# Minibinder edits against a peptidase M15A domain protein

The target is the Peptidase M15A C-terminal domain-containing protein from Ignavibacteriales bacterium.

Target sequence: MLENLKNKLDYYKITNFTIDEITMGRIIPEQLLWNILPTIRVLQELRSKYDKPIFIESSYRSPSYNKLVKGKKKSLHLDFNAFDFTVKDKEDLTSLFLQLDIWDKEYHFQFLPKAGSMGIGFYENRFIHLDTRATLKRISPARW

Starting binder: MDDLIDQFIDLLYDNGYDDEQIATMKFEELKDLLISNGQKDYSESEYKEFYEQIIYMFKYRAKR

Predicted structure:
């Protein structure tokens, strides 16, 4: 239920992203709803430190959509655990990537299972991919 | 990383659309523009998937 997700977002003080932004209007399978929580908690802290808008460009992908866009078979977008995000000033993406990497290495987010819990992809001048794959017991960390 | 979606967005910019215009496109308008630019091997439901993806990408960008 999206109402339950909204309650969790309020509890964790996710103040800069709405349900509509997080889901991008997709119907999320009920069993996957909670998978985004660790990832949105990371993204919210990045947003707070950056103090400028962050735009979500991709979140949940259905299996059929993932195939249509030739996404990887094991993509964390299929599990509702990933965001692709960007910012207005594309030059800032480098520093945001480095900040996420430092936080992951230093175990800044102790709600994650371990240091090195995140997958982070850097697409220079385009967007960053962020997931918290260790929460789903995937091989972690991952960088690309 | 929707390289296909990025290509569609580049087509929109190449055809003179800005972010605010993209955010308000109607489904048939976007579908017809894609077809006119050689993106014609998709079903109606696949075009609707592209449309919803693109509209949501620009929904919050254009307002901020």
């Amino acid at each position: 239920m999206l109402e339950n997700l909204k309650n969790k977002l309020d509890y964790y003080k996710i103040t800069n992203f709405t349900i509509d932004e997080i889901t991008m209007g997709r119907i999320i399978p009920e069993q996957l709803l909670w998978n985004i929580l660790p990832t949105i908690r990371v993204l919210q802290e990045l947003r707070s430190k950056y103090d400028k808008p962050i735009f979500i460009e991709s979140s949940y992908r259905s299996p059929s959509y993932n195939k249509l866009v030739k996404g990887k078979k094991k993509s964390l977008h299929l599990d509702f655990n990933a965001f692709d995000f960007t910012v207005k000033d594309k030059e800032d993406l480098t520093s945001l990537f480095l900040q996420l990497d430092i936080w992951d290495k230093e175990y800044h987010f102790q709600f994650l299972p371990k240091a090195g819990s995140m997958g982070i992809g850097f697409y220079e001048n385009r967007f960053i991919h962020l997931d918290t794959r260790a929460t789903l017991k995937r091989i972690s960390p991952a960088r690309w | 990383m929707d390289d296909l979606i990025d290509q569609f967005i580049d087509l929109l910019y190449d055809n003179g659309y800005d972010d605010e215009q993209i955010a308000t496109m109607k489904f048939e308008e976007l579908k017809d523009l894609l077809i006119s630019n050689g993106q014609k091997d998709y079903s109606e439901s696949e075009y609707k998937e592209f449309y919803e993806q693109i509209i949501y990408m620009f929904k919050y960008r254009a307002k901020r």

All structures and binding effects described here are computed predictions, not measurements.

## Binder helix 4 and the chain ends

Q: In the starting binder, E46 rests against target L68, Y60 hydrogen-bonds to target D20, and R61 forms a salt bridge with target E57. What does E46->F + Y60->R + R61->K do?

A: It is predicted to weaken binding greatly, so the edits are dropped. The variant has no reliable placement on the target, and no single edit can be blamed.

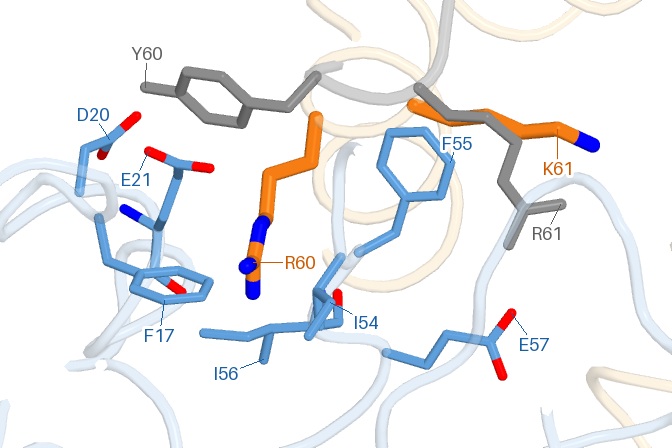
Y60->R + R61->K overlaid on the earlier pose near target D20, E21 and E57, with old side chains gray, new ones orange and target residues blue. The close-ups each come from a single predicted structure, whose polar contacts are dashed; the text counts only contacts that most of the models share.

Q: Binder Q53 hydrogen-bonds to target R26 and the backbone of target E57. How does Q53->R fare?

A: The edit is predicted to be damaging. Its pose is uncertain, but a longer, positive side chain plausibly suits the neighboring target R26 poorly.

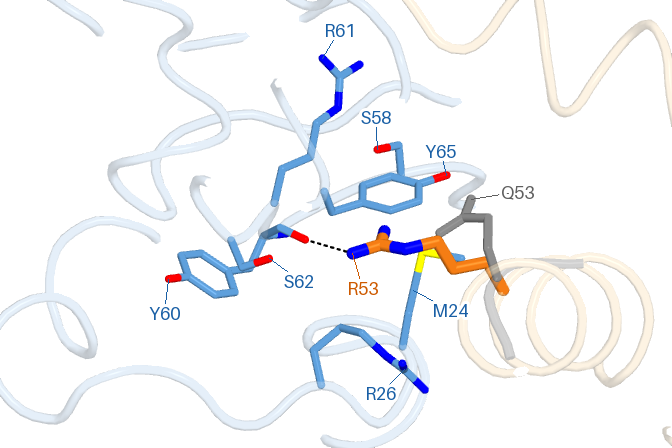
Q53->R near target R26, S58 and Y65.

Q: Binder M1 touches target Y123 and F127, while binder R61 meets target F55 and E57. What follows from M1->I + R61->L?

A: Predicted binding is much weaker, with no dependable pose. Leucine cannot form the salt bridge, though either edit could be responsible.

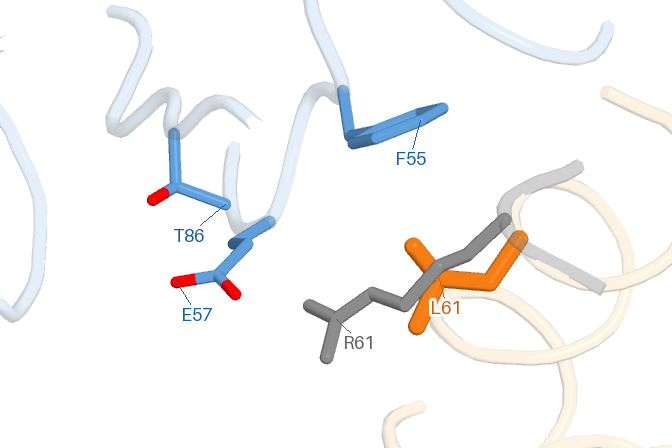
R61->L overlaid on the earlier pose beside target F55 and E57.

Q: Binder Y56 hydrogen-bonds to target D20, and binder R64 pairs with target E21. What about Y56->P + R64->M?

A: This is predicted to be very damaging. No trustworthy contacts emerge, but proline may distort helix 4, and methionine lacks arginine's charge.

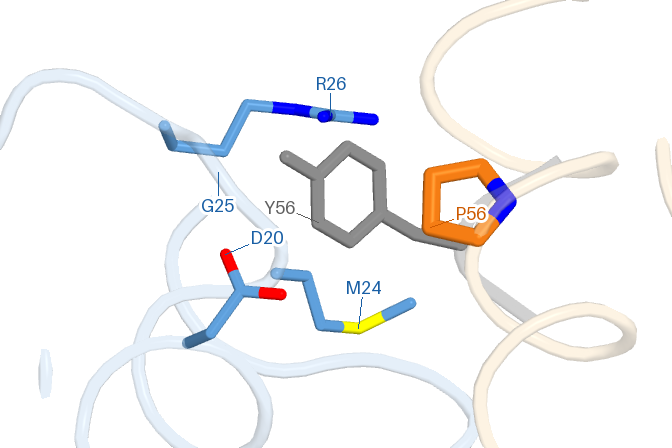
Y56->P overlaid on the earlier pose near target D20, M24 and G25.

Q: Binder D3 pairs with target R126, while binder I5 grazes target Y65 and binder E49 leans on it. Does D3->E + I5->A + E49->L help?

A: The variant is predicted to weaken binding. L49 adds target L68, but E3 finds no stable partner and binder D6 sits near the like-charged target E57. Poorer charge pairing may outweigh the added packing.

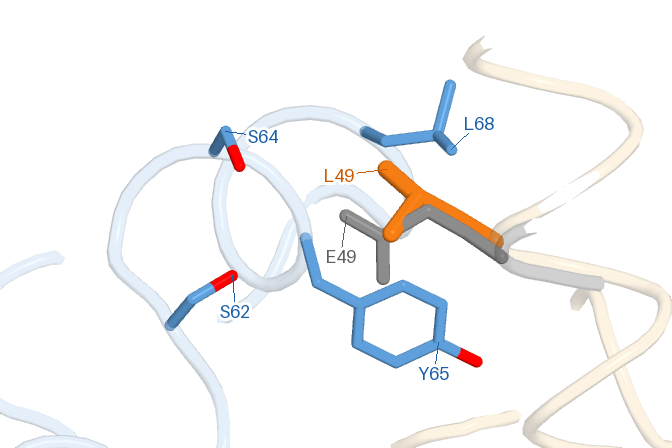
E49->L beside target Y65 and L68.

Q: Binder Y56 lies against target D20, M24 and G25, and binder M57 and R61 both contact target E57. What comes of Y56->H + M57->Q + R61->K?

A: Weaker binding is predicted. The binder's placement is too uncertain for contacts to explain why.

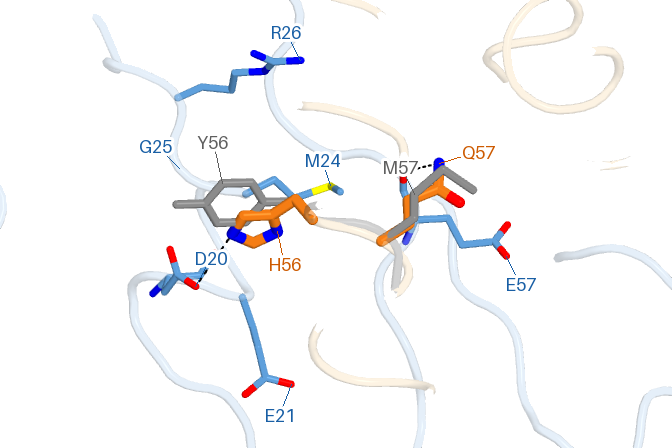
Y56->H + M57->Q near target D20, M24 and E57.

Q: How does Y56->Q + R64->I fare, replacing the binder's ring beside target M24 and its salt bridge to target E21?

A: It is predicted to be highly damaging, and no clear pose results. Glutamine suits helices, so lost aromatic packing or lost charge is a likelier cause than helix distortion.

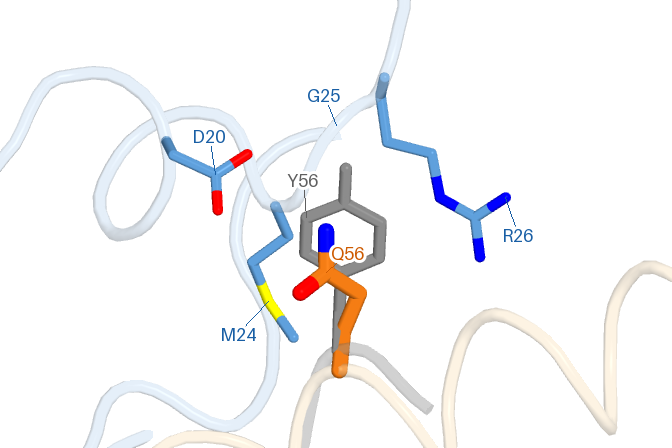
Y56->Q near target D20, M24 and G25.

## Around target Y65, R126 and D20

Q: Binder D6 forms a salt bridge with target R126, and binder E49 touches target Y65. What does D6->Q + E49->M do?

A: It is predicted to strengthen binding and becomes the best design so far. Q6 only brushes target R126, while M49 spans target Y65 and L68. Either the nonpolar packing or the removal of an acid near target E57 could be helping.

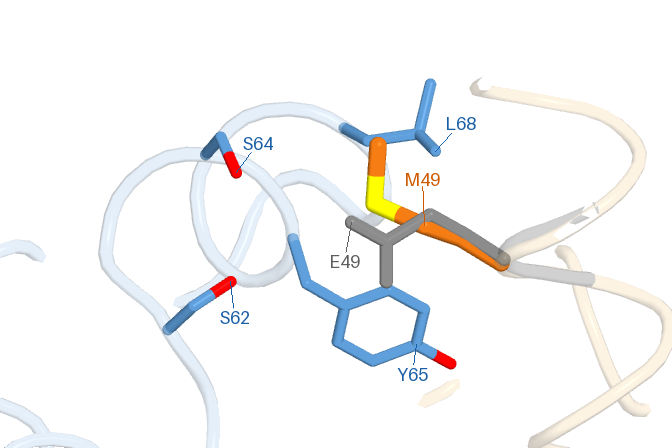
E49->M beside target Y65 and L68.

Q: Binder I5 lightly contacts target Y65 and V69, and binder Y60 lies against target D20 and E21. What happens with I5->L + Y60->Q?

A: Binding is predicted to weaken sharply. Losing the tyrosine ring is a plausible cause, but two edits and an unreliable pose leave this open.

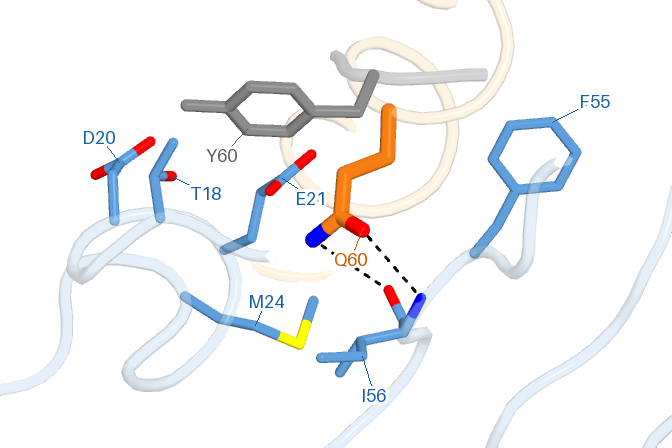
Y60->Q near target D20 and E21.

Q: Binder F50 touches target L68, and binder Y56 and Y60 both hydrogen-bond to target D20. What about F50->L + Y56->R + Y60->G?

A: The combination is predicted to be severely damaging, with no settled pose. It removes three aromatic rings, and glycine may also loosen the helix.

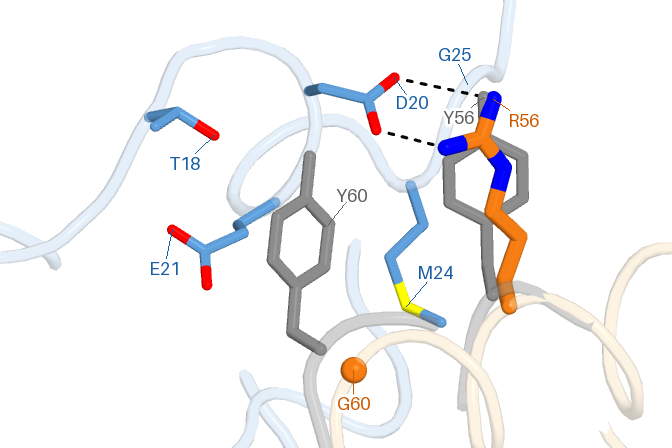
Y56->R + Y60->G near target D20, E21 and M24.

## The binder's N-terminal segment, alongside helix 4

Q: Binder D3 pairs with target R126, which binder Q6 skims, and binder I5 grazes target Y65 and V69. How does D3->E + I5->H + Q6->R fare?

A: It is predicted to be advantageous, and all three edits carry forward. E3 forms a salt bridge with target R61, H5 hydrogen-bonds to target Y65, and R6 pairs with target E57 and D84. Binder D2 now pairs with target R126, while binder M49 loses target L68. The new pairings probably outweigh the like charges nearby, target D84 for E3 and target R126 for R6.

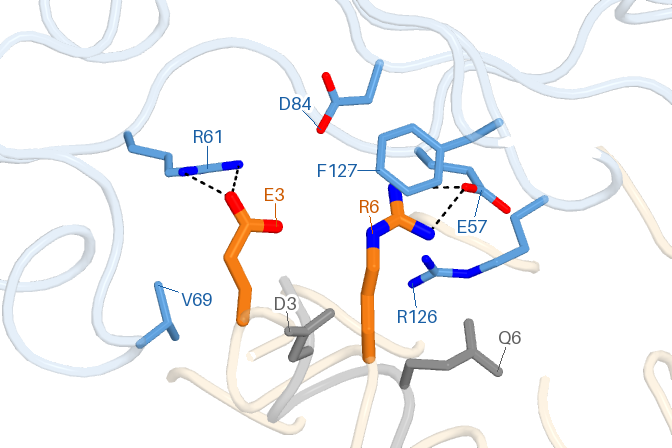
D3->E + Q6->R among target E57, R61, D84 and R126.

Q: Binder E3 now pairs with target R61, and binder H5 and M49 contact target Y65. What follows from E3->D + H5->Y + M49->E?

A: Much weaker binding is predicted. Y5 keeps the hydrogen bond and E49 gains a salt bridge to target R26, but D3 has no lasting contact and binder F50 loses target Y65. Aspartate may be too short to reach target R61, though that edit is not isolated.

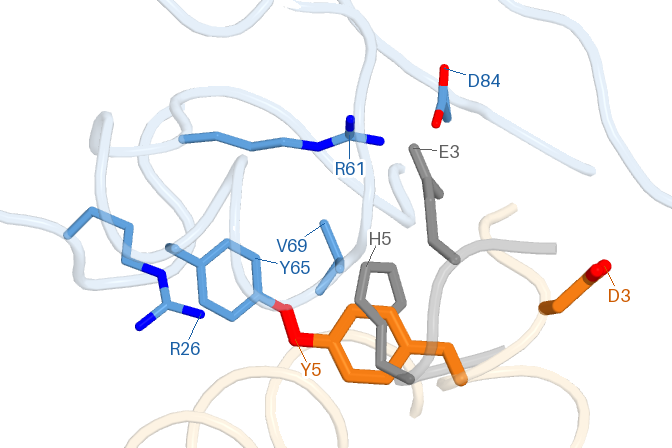
E3->D + H5->Y near target R61, Y65 and V69.

Q: Binder R6 bridges target E57 and D84 and touches target F127. What does R6->D do?

A: This edit alone is predicted to weaken binding greatly. The salt bridges vanish and D6 sits near target E57, suggesting that repulsion replaces attraction.

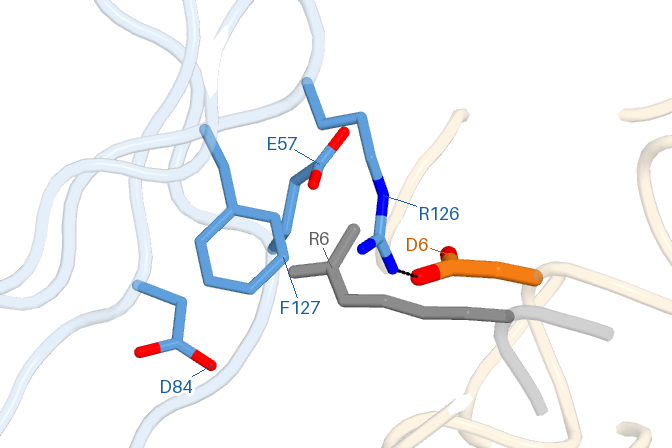
R6->D among target E57, D84, R126 and F127.

Q: Binder L4 rests on target V69, and binder R64 pairs with target E21. Does L4->R + R64->Q help?

A: It is predicted to be damaging. R4 still touches V69 but approaches the positive target K70, while Q64 contacts target P53 and F55 without a salt bridge. Both charge changes may contribute.

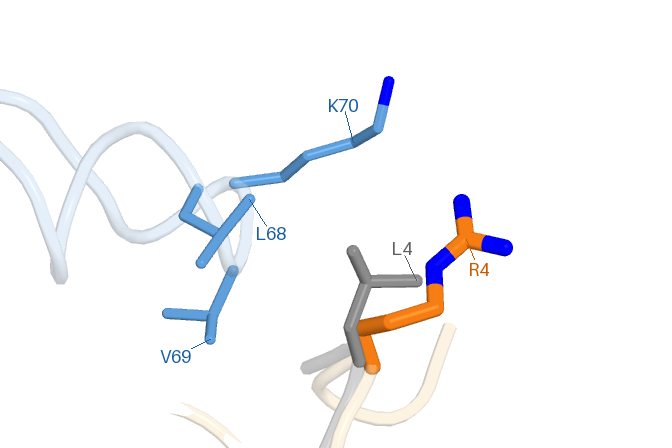
L4->R beside target V69 and K70.

Q: Binder E3, L4 and F50 all touch target V69, with E3 also pairing with target R61. What comes of E3->R + L4->V + F50->Y?

A: Predicted binding weakens drastically, and the pose is unresolved. Placing arginine opposite target R61 is one possible cause.

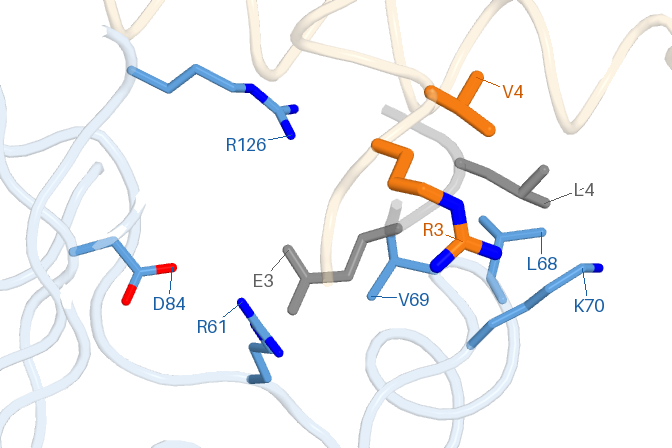
E3->R + L4->V near target R61, V69 and K70.

Q: Binder Q53, Y60 and R61 make polar contacts with target R26, D20 and E57, respectively. How does Q53->W + Y60->E + R61->N fare?

A: The variant is predicted to be very damaging. Without a reliable pose, chemistry only suggests reasons: added bulk at 53, an acid facing target acids at 60, and lost charge at 61.

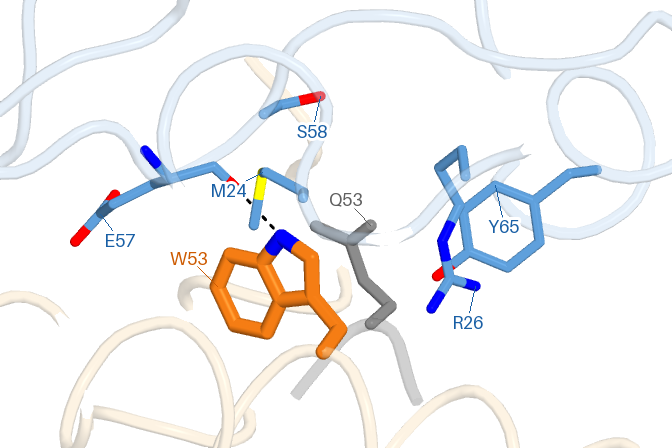
Q53->W near target R26, E57 and Y65.

## Target surfaces near F127 and G25

Q: Binder D2 forms a salt bridge with target R126. What happens with D2->L?

A: The edit is predicted to strengthen binding and joins the best design so far. L2 nestles against target Y123, R126 and F127, while binder D10 takes over the salt bridge. Leucine probably helps by covering aromatic surface while R126 keeps an acidic partner.

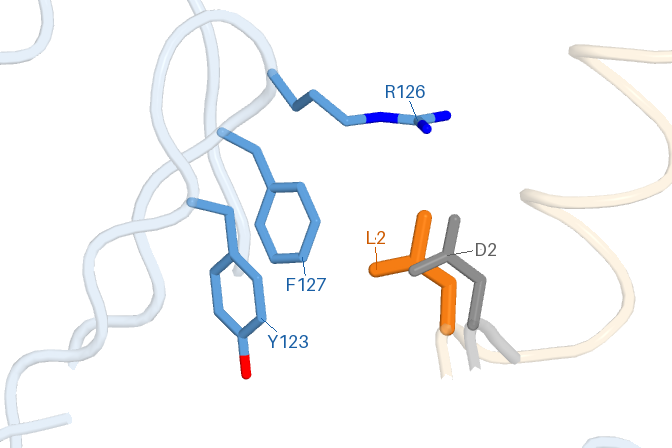
D2->L beside target Y123, R126 and F127.

Q: Binder M49 leans on target Y65, and binder E52 just reaches target R26. What does M49->E + E52->Q do?

A: It is predicted to be tolerated, with about the same binding, and is not kept. E49 still contacts Y65, and Q52 hydrogen-bonds to the backbone of target G25. Methionine may be dispensable here, or the two edits may offset each other.

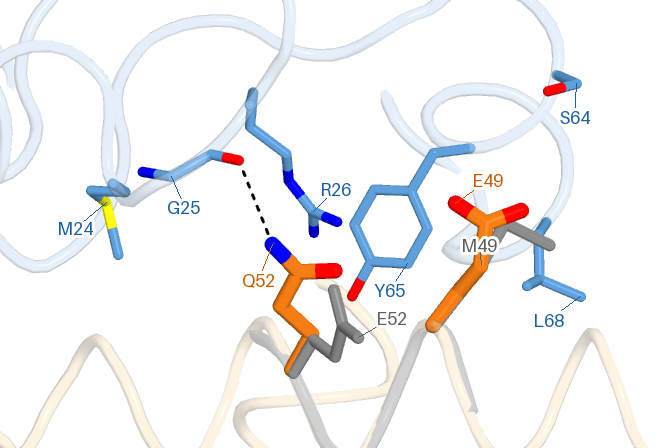
M49->E + E52->Q near target G25, R26 and Y65.

## What this target wants from a binder

The overall best design carries D2->L + D3->E + I5->H + D6->R + E49->M and is predicted to bind far more strongly than the starting binder.

Final sequence: MLELHRQFIDLLYDNGYDDEQIATMKFEELKDLLISNGQKDYSESEYKMFYEQIIYMFKYRAKR

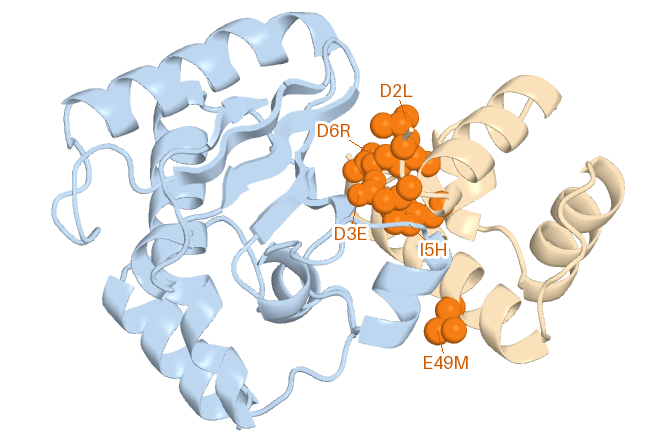
The final complex, with the target pale blue, the binder pale orange and side chains that differ from the start as orange spheres.

Near the binder's N-terminus, the predictions favor nonpolar L2 against target Y123 and F127, and positive R6 between target E57 and D84. Single edits support both. Combined edits suggest a long acid at 3 for target R61, leucine at 4 on target V69, and a hydrogen-bonding ring at 5 for target Y65.

Along helix 4, the predictions favor keeping neutral, polar Q53 beside target R26. Less directly, they support aromatic F50 on target Y65, L68 and V69, tyrosines at 56 and 60 around target D20, and arginines at 61 and 64 facing target E57 and E21. Binder position 49 appears more permissive.

The predictions disfavor aspartate in place of binder R6 and arginine at 53. Positive charge at 3 or 4, proline or glycine within helix 4, and loss of its interface tyrosines also look best avoided, although these appear only alongside other edits.